# Designing a minibinder against ribosomal RNA large subunit methyltransferase H

The binder covers a surface built from helices and loops of ribosomal RNA large subunit methyltransferase H, from unclassified Alphaproteobacteria. A helix near the target's N terminus and another near its C terminus present leucines and other nonpolar groups among charged side chains. Beside them runs a loop carrying a phenylalanine, a tryptophan and a proline. The 64-residue minibinder meets this surface with two helices and a trailing loop.

Target sequence: MQITLSVIGKLKDPALKSLFDEYKKRLEWKVALHEFEGKGSCQKEGEVLLKSLPPSTFMIILDEKGENLKSEEFAALLKNIQIHHQGKVAFVIGGPKGLSEDVKTKAEKSLSFGRLTWPHLLIRVMLMEQLYRAQQILKSHPYHRK

Starting binder sequence: MTEEEREWRRRADYLIAIAKRFAEQETDPAKRANLERAERILKRARILPPYAEADDDFEKWDLQ

This is the structural model for those sequences.
């Protein structure tokens, strides 16, 4: 599994960076993080995000209107990508201005972590936790149920 | 409390629990201190109104 994480906003807080890096270290999947400054319009941000993606990558956006998957469903999605899309996935997270329509229409899947807004820079940490849970589910059984 | 608030709190509780476990397992004092601070930040974020615009000034969330 090769995971690209392309996000608007640079996480500068040392504590949250340490938590992010700890998840990255504990994932068996390679995670490539690309952080971009939130400058200009939402459209300009979208252009930067799309250019950052490897070719032939299954693109997932994180959006408030996206599908809110349970951990087992998210793990199944990742397994499907591993089998049917060569394990190449990109997660795209916009800044406070949201994602452009170009990004939204090109996304193959749209996910959310609930209907309520999370702090913008925290969303990438939540994604890492969800990836970690999915890894544990795929390796043996659902640790979050215990 | 609404069902959406309960879901938000459950997700935050998972983040908090994992951060605590990572801190407990970390042997480098500097890295452990950062992970303990991350736990405190997440605990404060848990009480933030979930529909409020996120304030990325995390220093104000560390009261310890």

Every structure and outcome here is predicted, and none rests on a binding measurement. Each design mutates the parent sequence, meaning the best binder found up to that point, and is compared with it.

## 1. Positions 34 and 37

With N to M at position 34 and R to L at position 37, the design is far inferior by the score. In the parent's second helix, N34 hydrogen-bonds to target S18, R37 forms a salt bridge with target D13, and both lie against target A15. The mutant cannot be placed reliably on the target. Methionine and leucine can replace neither polar interaction, which may explain the loss, although the two mutations are not tested separately. The parent is kept.

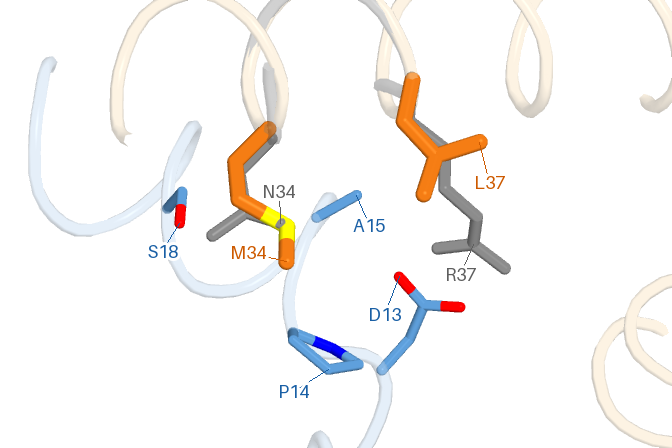
N to M at position 34 and R to L at position 37 are shown near target D13, P14, A15 and S18, with old side chains gray, new ones orange and target residues blue. Only one of the repeated predictions is pictured each time, with dashes for its possible hydrogen bonds; the description keeps to bonds found in a majority of the models.

## 2. Position 54

A to M at position 54 leaves the score essentially unchanged. In the binder's trailing loop, alanine rests against target P119, and methionine does the same. The longer side chain finds no new partner, so its extra bulk seems tolerated but unused. Alanine stays.

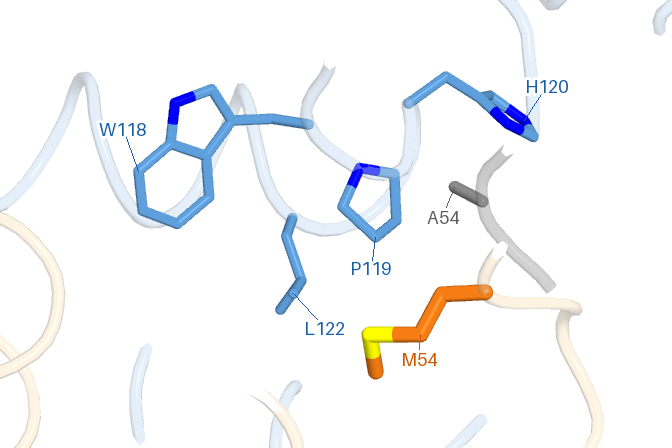
A to M at position 54 is shown with target W118, P119, H120 and L122.

## 3. Positions 14 and 42

The mutations are Y to F at position 14 and L to M at position 42, and the modelled interface deteriorates. Binder Y14, in the first helix, lies against target E129 and R133. Phenylalanine, lacking the hydroxyl, keeps only R133. In the second helix, L42 sits on target L122, whereas methionine merely grazes target L19. Either change could be responsible, and neither is carried forward.

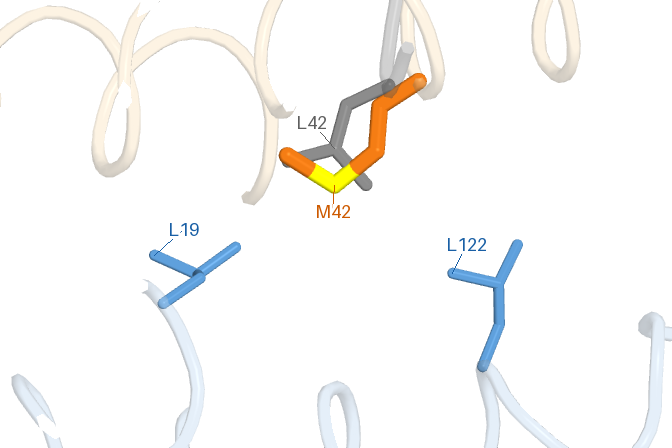
L to M at position 42 is shown with target L19 and L122.

## 4. Position 4

E to W at position 4 is inferior by the score. Near the start of the first helix, both side chains lie against target R115. Elsewhere, binder L15 gains contact with target V125 and binder Y51 with target T117, so the contacts do not explain the decline. Perhaps a negative charge suits the neighborhood of an arginine better than a bulky ring does. Glutamate remains.

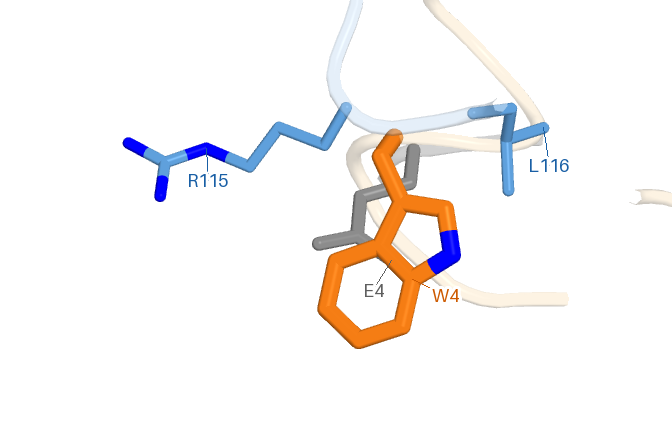
E to W at position 4 is shown with target R115 and L116.

## 5. Position 53

After E to Y at position 53, the modelled interface is about as good as before. The loop glutamate has no lasting contact with the target, while tyrosine reaches target P119. Aromatic rings often pack well on proline, but binder L42 also loses its contact with target L122, and the gain and loss may cancel. The parent stands.

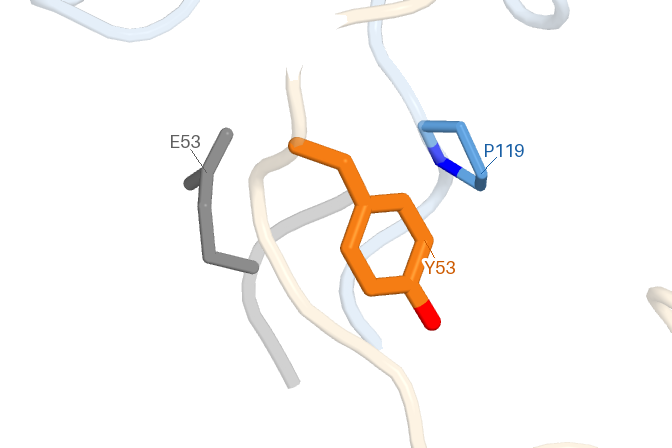
E to Y at position 53 is shown near target P119, with the old binder laid onto the new pose.

## 6. Positions 7, 42 and 50

This design combines E to M at position 7, L to K at position 42 and P to K at position 50, and the modelled interface deteriorates sharply. In the parent, E7 hydrogen-bonds to target N68, L42 touches target L122, and the backbone of P50, in the second helix, hydrogen-bonds to that of target T117. No dependable placement emerges for the mutant. It removes a polar partner, puts a charge beside a leucine and frees a constrained backbone, any of which could be costly. All three mutations are discarded.

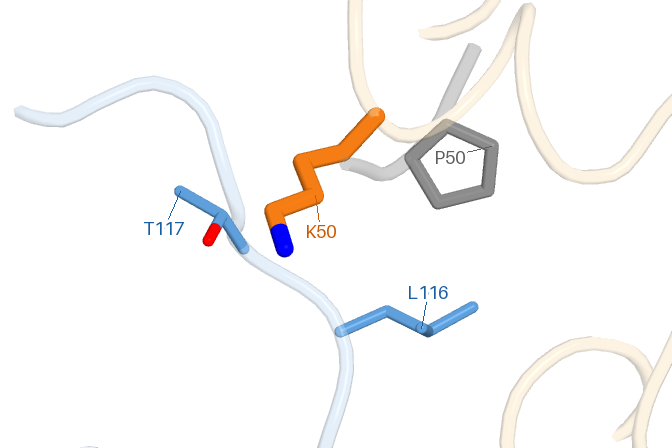
P to K at position 50 is shown near target L116 and T117, with the variant laid onto the parent's pose.

## 7. Position 8

W to Y at position 8 is superior by the score. The first-helix tryptophan lies against target W118, and tyrosine keeps that contact while adding target L116. Binder E5 also reaches target L116, and binder L15 reaches target V125, though the latter gain did not rescue design 4. The smaller ring may let the helix settle more closely against the target's loop. This design becomes the parent sequence.

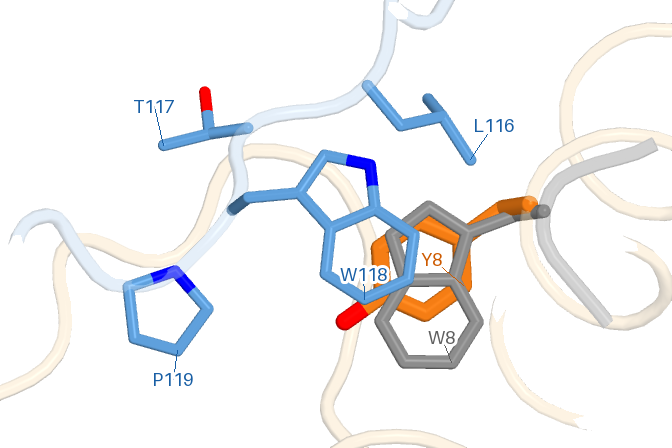
W to Y at position 8 is shown with target L116, T117, W118 and P119.

## 8. Positions 21 and 22

R to I at position 21 together with F to D at position 22 makes the design far inferior by the score. Binder R21 has no persistent target contact, but F22, late in the first helix, nestles among target L19, E22, Y23 and R26. The mutant's position on the target is uncertain. Aspartate is the likelier culprit, since it removes the ring and brings a negative charge near target E22, but this pair cannot establish that. The parent is retained.

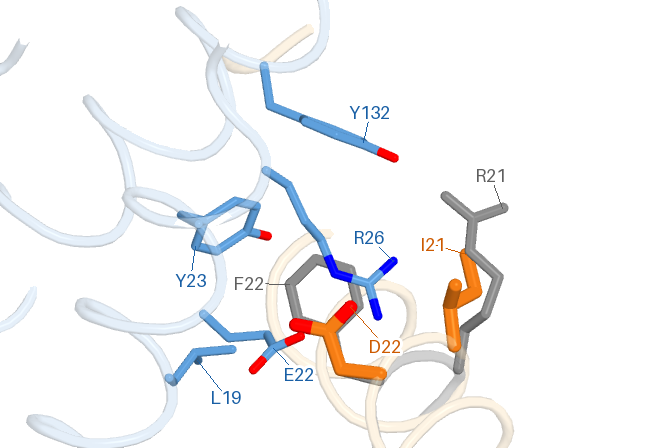
F to D at position 22 and R to I at position 21 are shown near target L19, E22, Y23, R26 and Y132, with the variant laid onto the parent's pose.

## 9. Position 22

With F to K at position 22 alone, the modelled interface deteriorates severely. The phenylalanine's contacts with target L19, E22, Y23 and R26 give way to a complex that cannot be modelled with confidence. Together with design 8, this suggests that neither charge substitutes for a broad nonpolar ring, which can cover leucine, tyrosine and the carbon stems of the charged neighbors. Binder F22 stays.

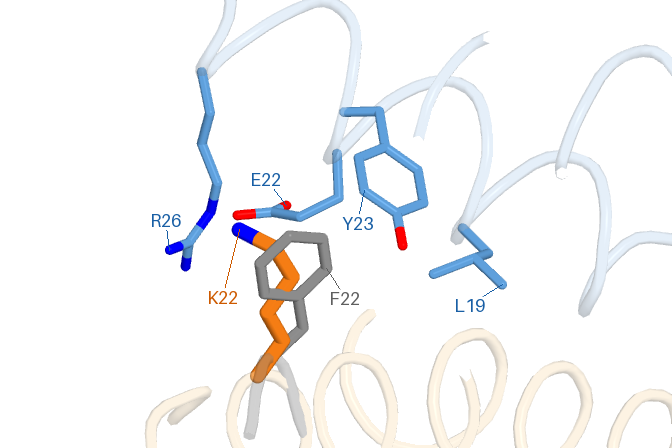
F to K at position 22 is shown near target L19, E22, Y23 and R26, with the variant laid onto the parent's pose.

## 10. Positions 7, 12 and 15

The first helix receives E to R at position 7, A to E at position 12 and L to K at position 15, and the result is far inferior by the score. In the parent, E7 hydrogen-bonds to target N68, A12 only brushes target W118, and L15 fits against target W118, V125, M126 and E129. The mutant has no trustworthy pose. Burying lysine in the largely nonpolar site of binder L15 is a plausible cause, though the other charge changes may contribute. None is adopted.

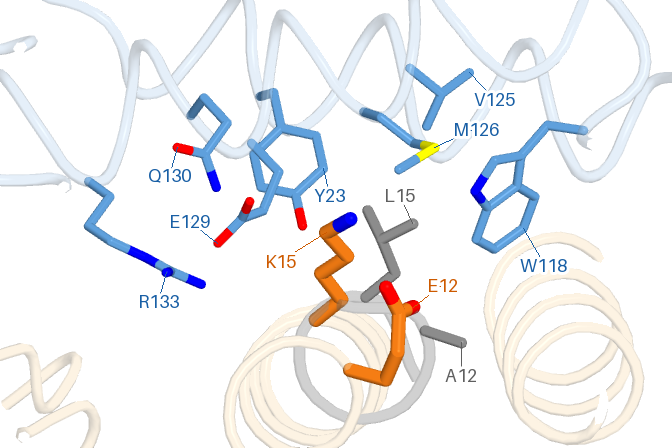
L to K at position 15 and A to E at position 12 are shown with target Y23, W118, V125, M126, E129, Q130 and R133.

## 11. Positions 11 and 18

The modelled interface improves with R to Y at position 11 and I to G at position 18, both in the first helix. Binder R11 hydrogen-bonds to target N68 and the backbone of target F113, and lies against F113 and W118. Tyrosine gives up the backbone bond, keeps the rest, and adds target M126 and Q130. Binder I18 rests on target Y23, whereas glycine only skims target L19 and Y23.

The surrounding contacts shift too. Binder Y14 gains contact with target E129 and binder L35 with target E22. Meanwhile binder L15 leaves target W118, I41 leaves target L16, and N34 loses its hydrogen bond to target S18. Tyrosine's mix of ring and hydroxyl offers a reasonable explanation for the improvement, but its effect is not separated from glycine's. Both mutations enter the parent sequence.

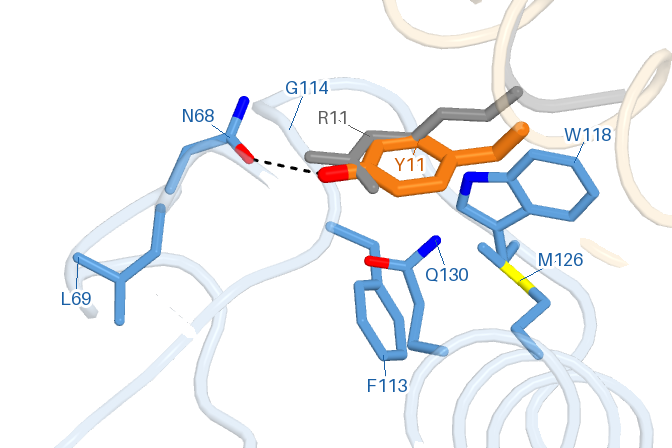
R to Y at position 11 is shown with target N68, L69, F113, G114, W118, M126 and Q130.

## 12. Positions 14, 30 and 63

Y to Q at position 14, A to V at position 30 and L to P at position 63 leave the design level with the parent by the score. Glutamine trades the tyrosine's contact with target E129 for a hydrogen bond to target Q130, while staying against target R133. Position 30, in the second helix, and position 63, in the tail, make no sustained target contact before or after. Binder I41 regains target L16, and binder F58 loses target P119. The parent is unchanged.

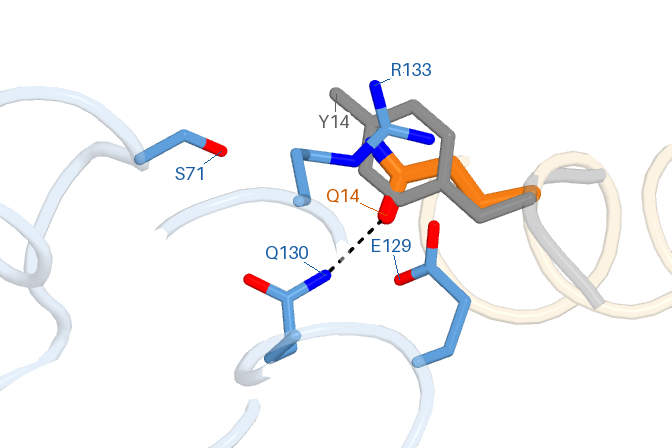
Y to Q at position 14 is shown with target S71, E129, Q130 and R133.

## 13. Position 14

On its own, Y to Q at position 14 makes no appreciable difference to the score. Again the contact with target E129 goes, that with R133 persists, and a hydrogen bond to Q130 appears. The amide's polar bond seems to be a fair exchange for the ring's packing. The parent keeps tyrosine.

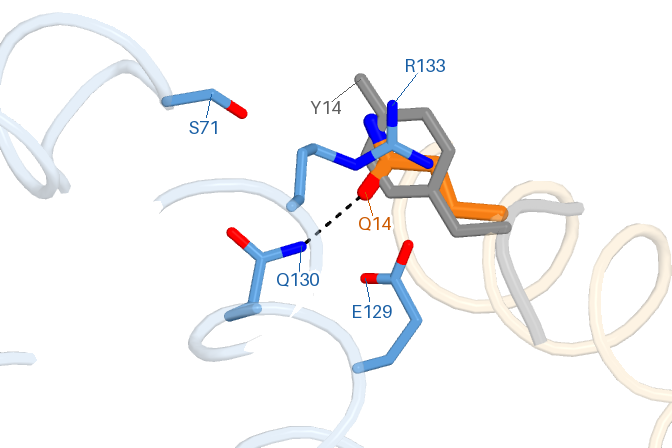
The single mutation Y to Q at position 14 is shown with target S71, E129, Q130 and R133.

## 14. Positions 7 and 14

Pairing E to P at position 7 with Y to Q at position 14 gives a design that is inferior by the score. Glutamine behaves as before, but proline hardly reaches target N68, to which glutamate hydrogen-bonds. Binder E4 loses target L116, Y11 loses target W118, and Q25 loses its hydrogen bond to target R26, although I41 regains target L16.

Because glutamine alone is neutral, the comparison implicates proline. It lacks both a polar side chain and the backbone NH that a helix uses, so it may disturb the first helix as well as remove a bond. The pair is dropped.

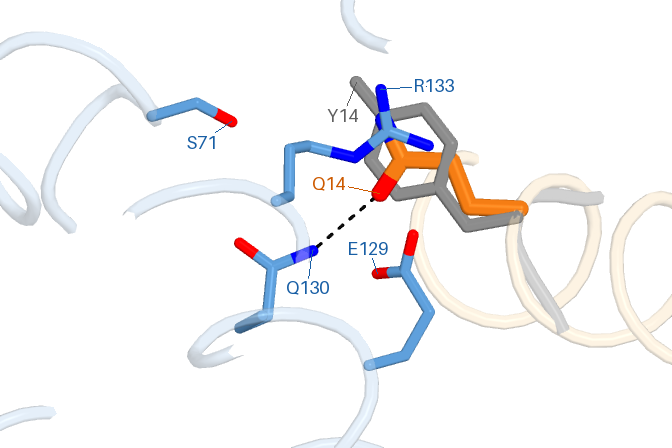
Y to Q at position 14 is shown among target S71, E129, Q130 and R133.

## 15. Positions 14 and 63

The modelled interface holds steady under Y to Q at position 14 and L to P at position 63. Glutamine again bonds to target Q130 and lies against R133, and neither tail residue engages the target consistently. Proline appears easier to accommodate here than within the first helix. The parent is kept.

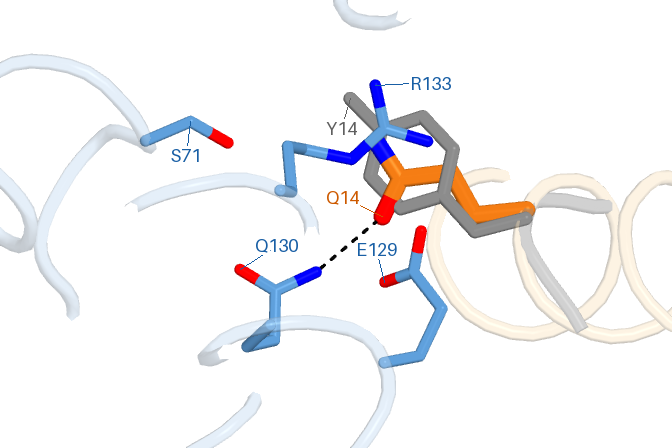
Target S71, E129, Q130 and R133 are drawn around Y to Q at position 14.

## 16. Positions 14, 49 and 57

With Y to Q at position 14, P to G at position 49 and D to N at position 57, the design is superior by the score. Glutamine makes its familiar contacts with target Q130 and R133. Neither position 49, in the second helix, nor position 57, in the loop, holds a target contact before or after. Nearby, binder A54 gains target W118 and binder F58 loses target D13.

Since glutamine alone is neutral, the gain probably involves one or both of the other mutations. Added flexibility or reduced negative charge might reposition the loop, but the contacts do not settle this. All three are carried forward.

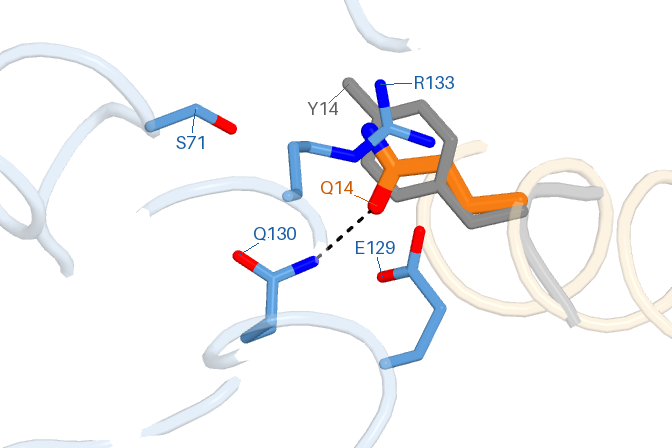
Y to Q at position 14 is shown beside target S71, E129, Q130 and R133.

## The resulting binder

Design 16 is the best overall, far superior to the start by the score and with a confidently predicted interface. Its new residues are Y8, Y11, Q14, G18, G49 and N57.

Final binder sequence: MTEEEREYRRYADQLIAGAKRFAEQETDPAKRANLERAERILKRARILGPYAEADDNFEKWDLQ

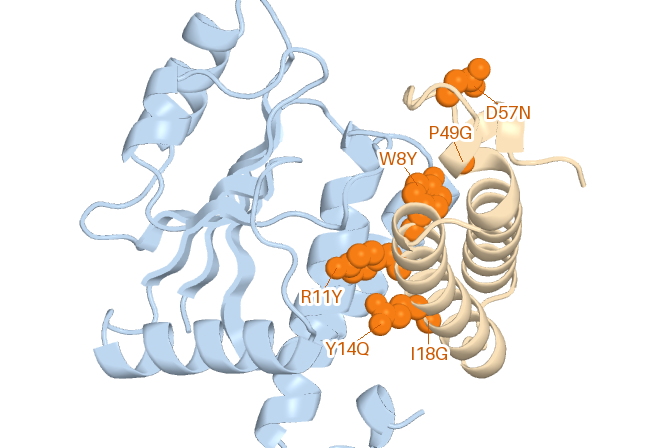
The whole final complex is shown with the target pale blue, the binder pale orange and the side chains that differ from the start as orange spheres.

## What this target wants from a binder

The predictions favor a first helix with aromatic and nonpolar side chains facing the target. Tyrosine at binder position 8 covers target L116 and W118. Tyrosine at position 11, introduced alongside glycine at 18, bonds to target N68 and packs among F113, W118, M126 and Q130. Leucine at position 15 meets target V125 and M126, and phenylalanine at position 22 sits among target L19, E22, Y23 and R26. Beyond this helix, binder L42 and F58 supply nonpolar contact around target L122.

Around that core, the predictions favor keeping polar partners: binder E4 beside target R115, E7 bonded to target N68, and R37 paired with target D13. Position 14 accepts tyrosine or glutamine, while loop positions 53, 54 and 63 tolerate the changes tried.

The clearest things to avoid are a charge in place of binder F22, tryptophan at position 4 and proline at position 7. Combined mutations also caution against lysine at positions 15 and 42, and against making both 34 and 37 nonpolar. An added contact does not by itself guarantee better predicted binding.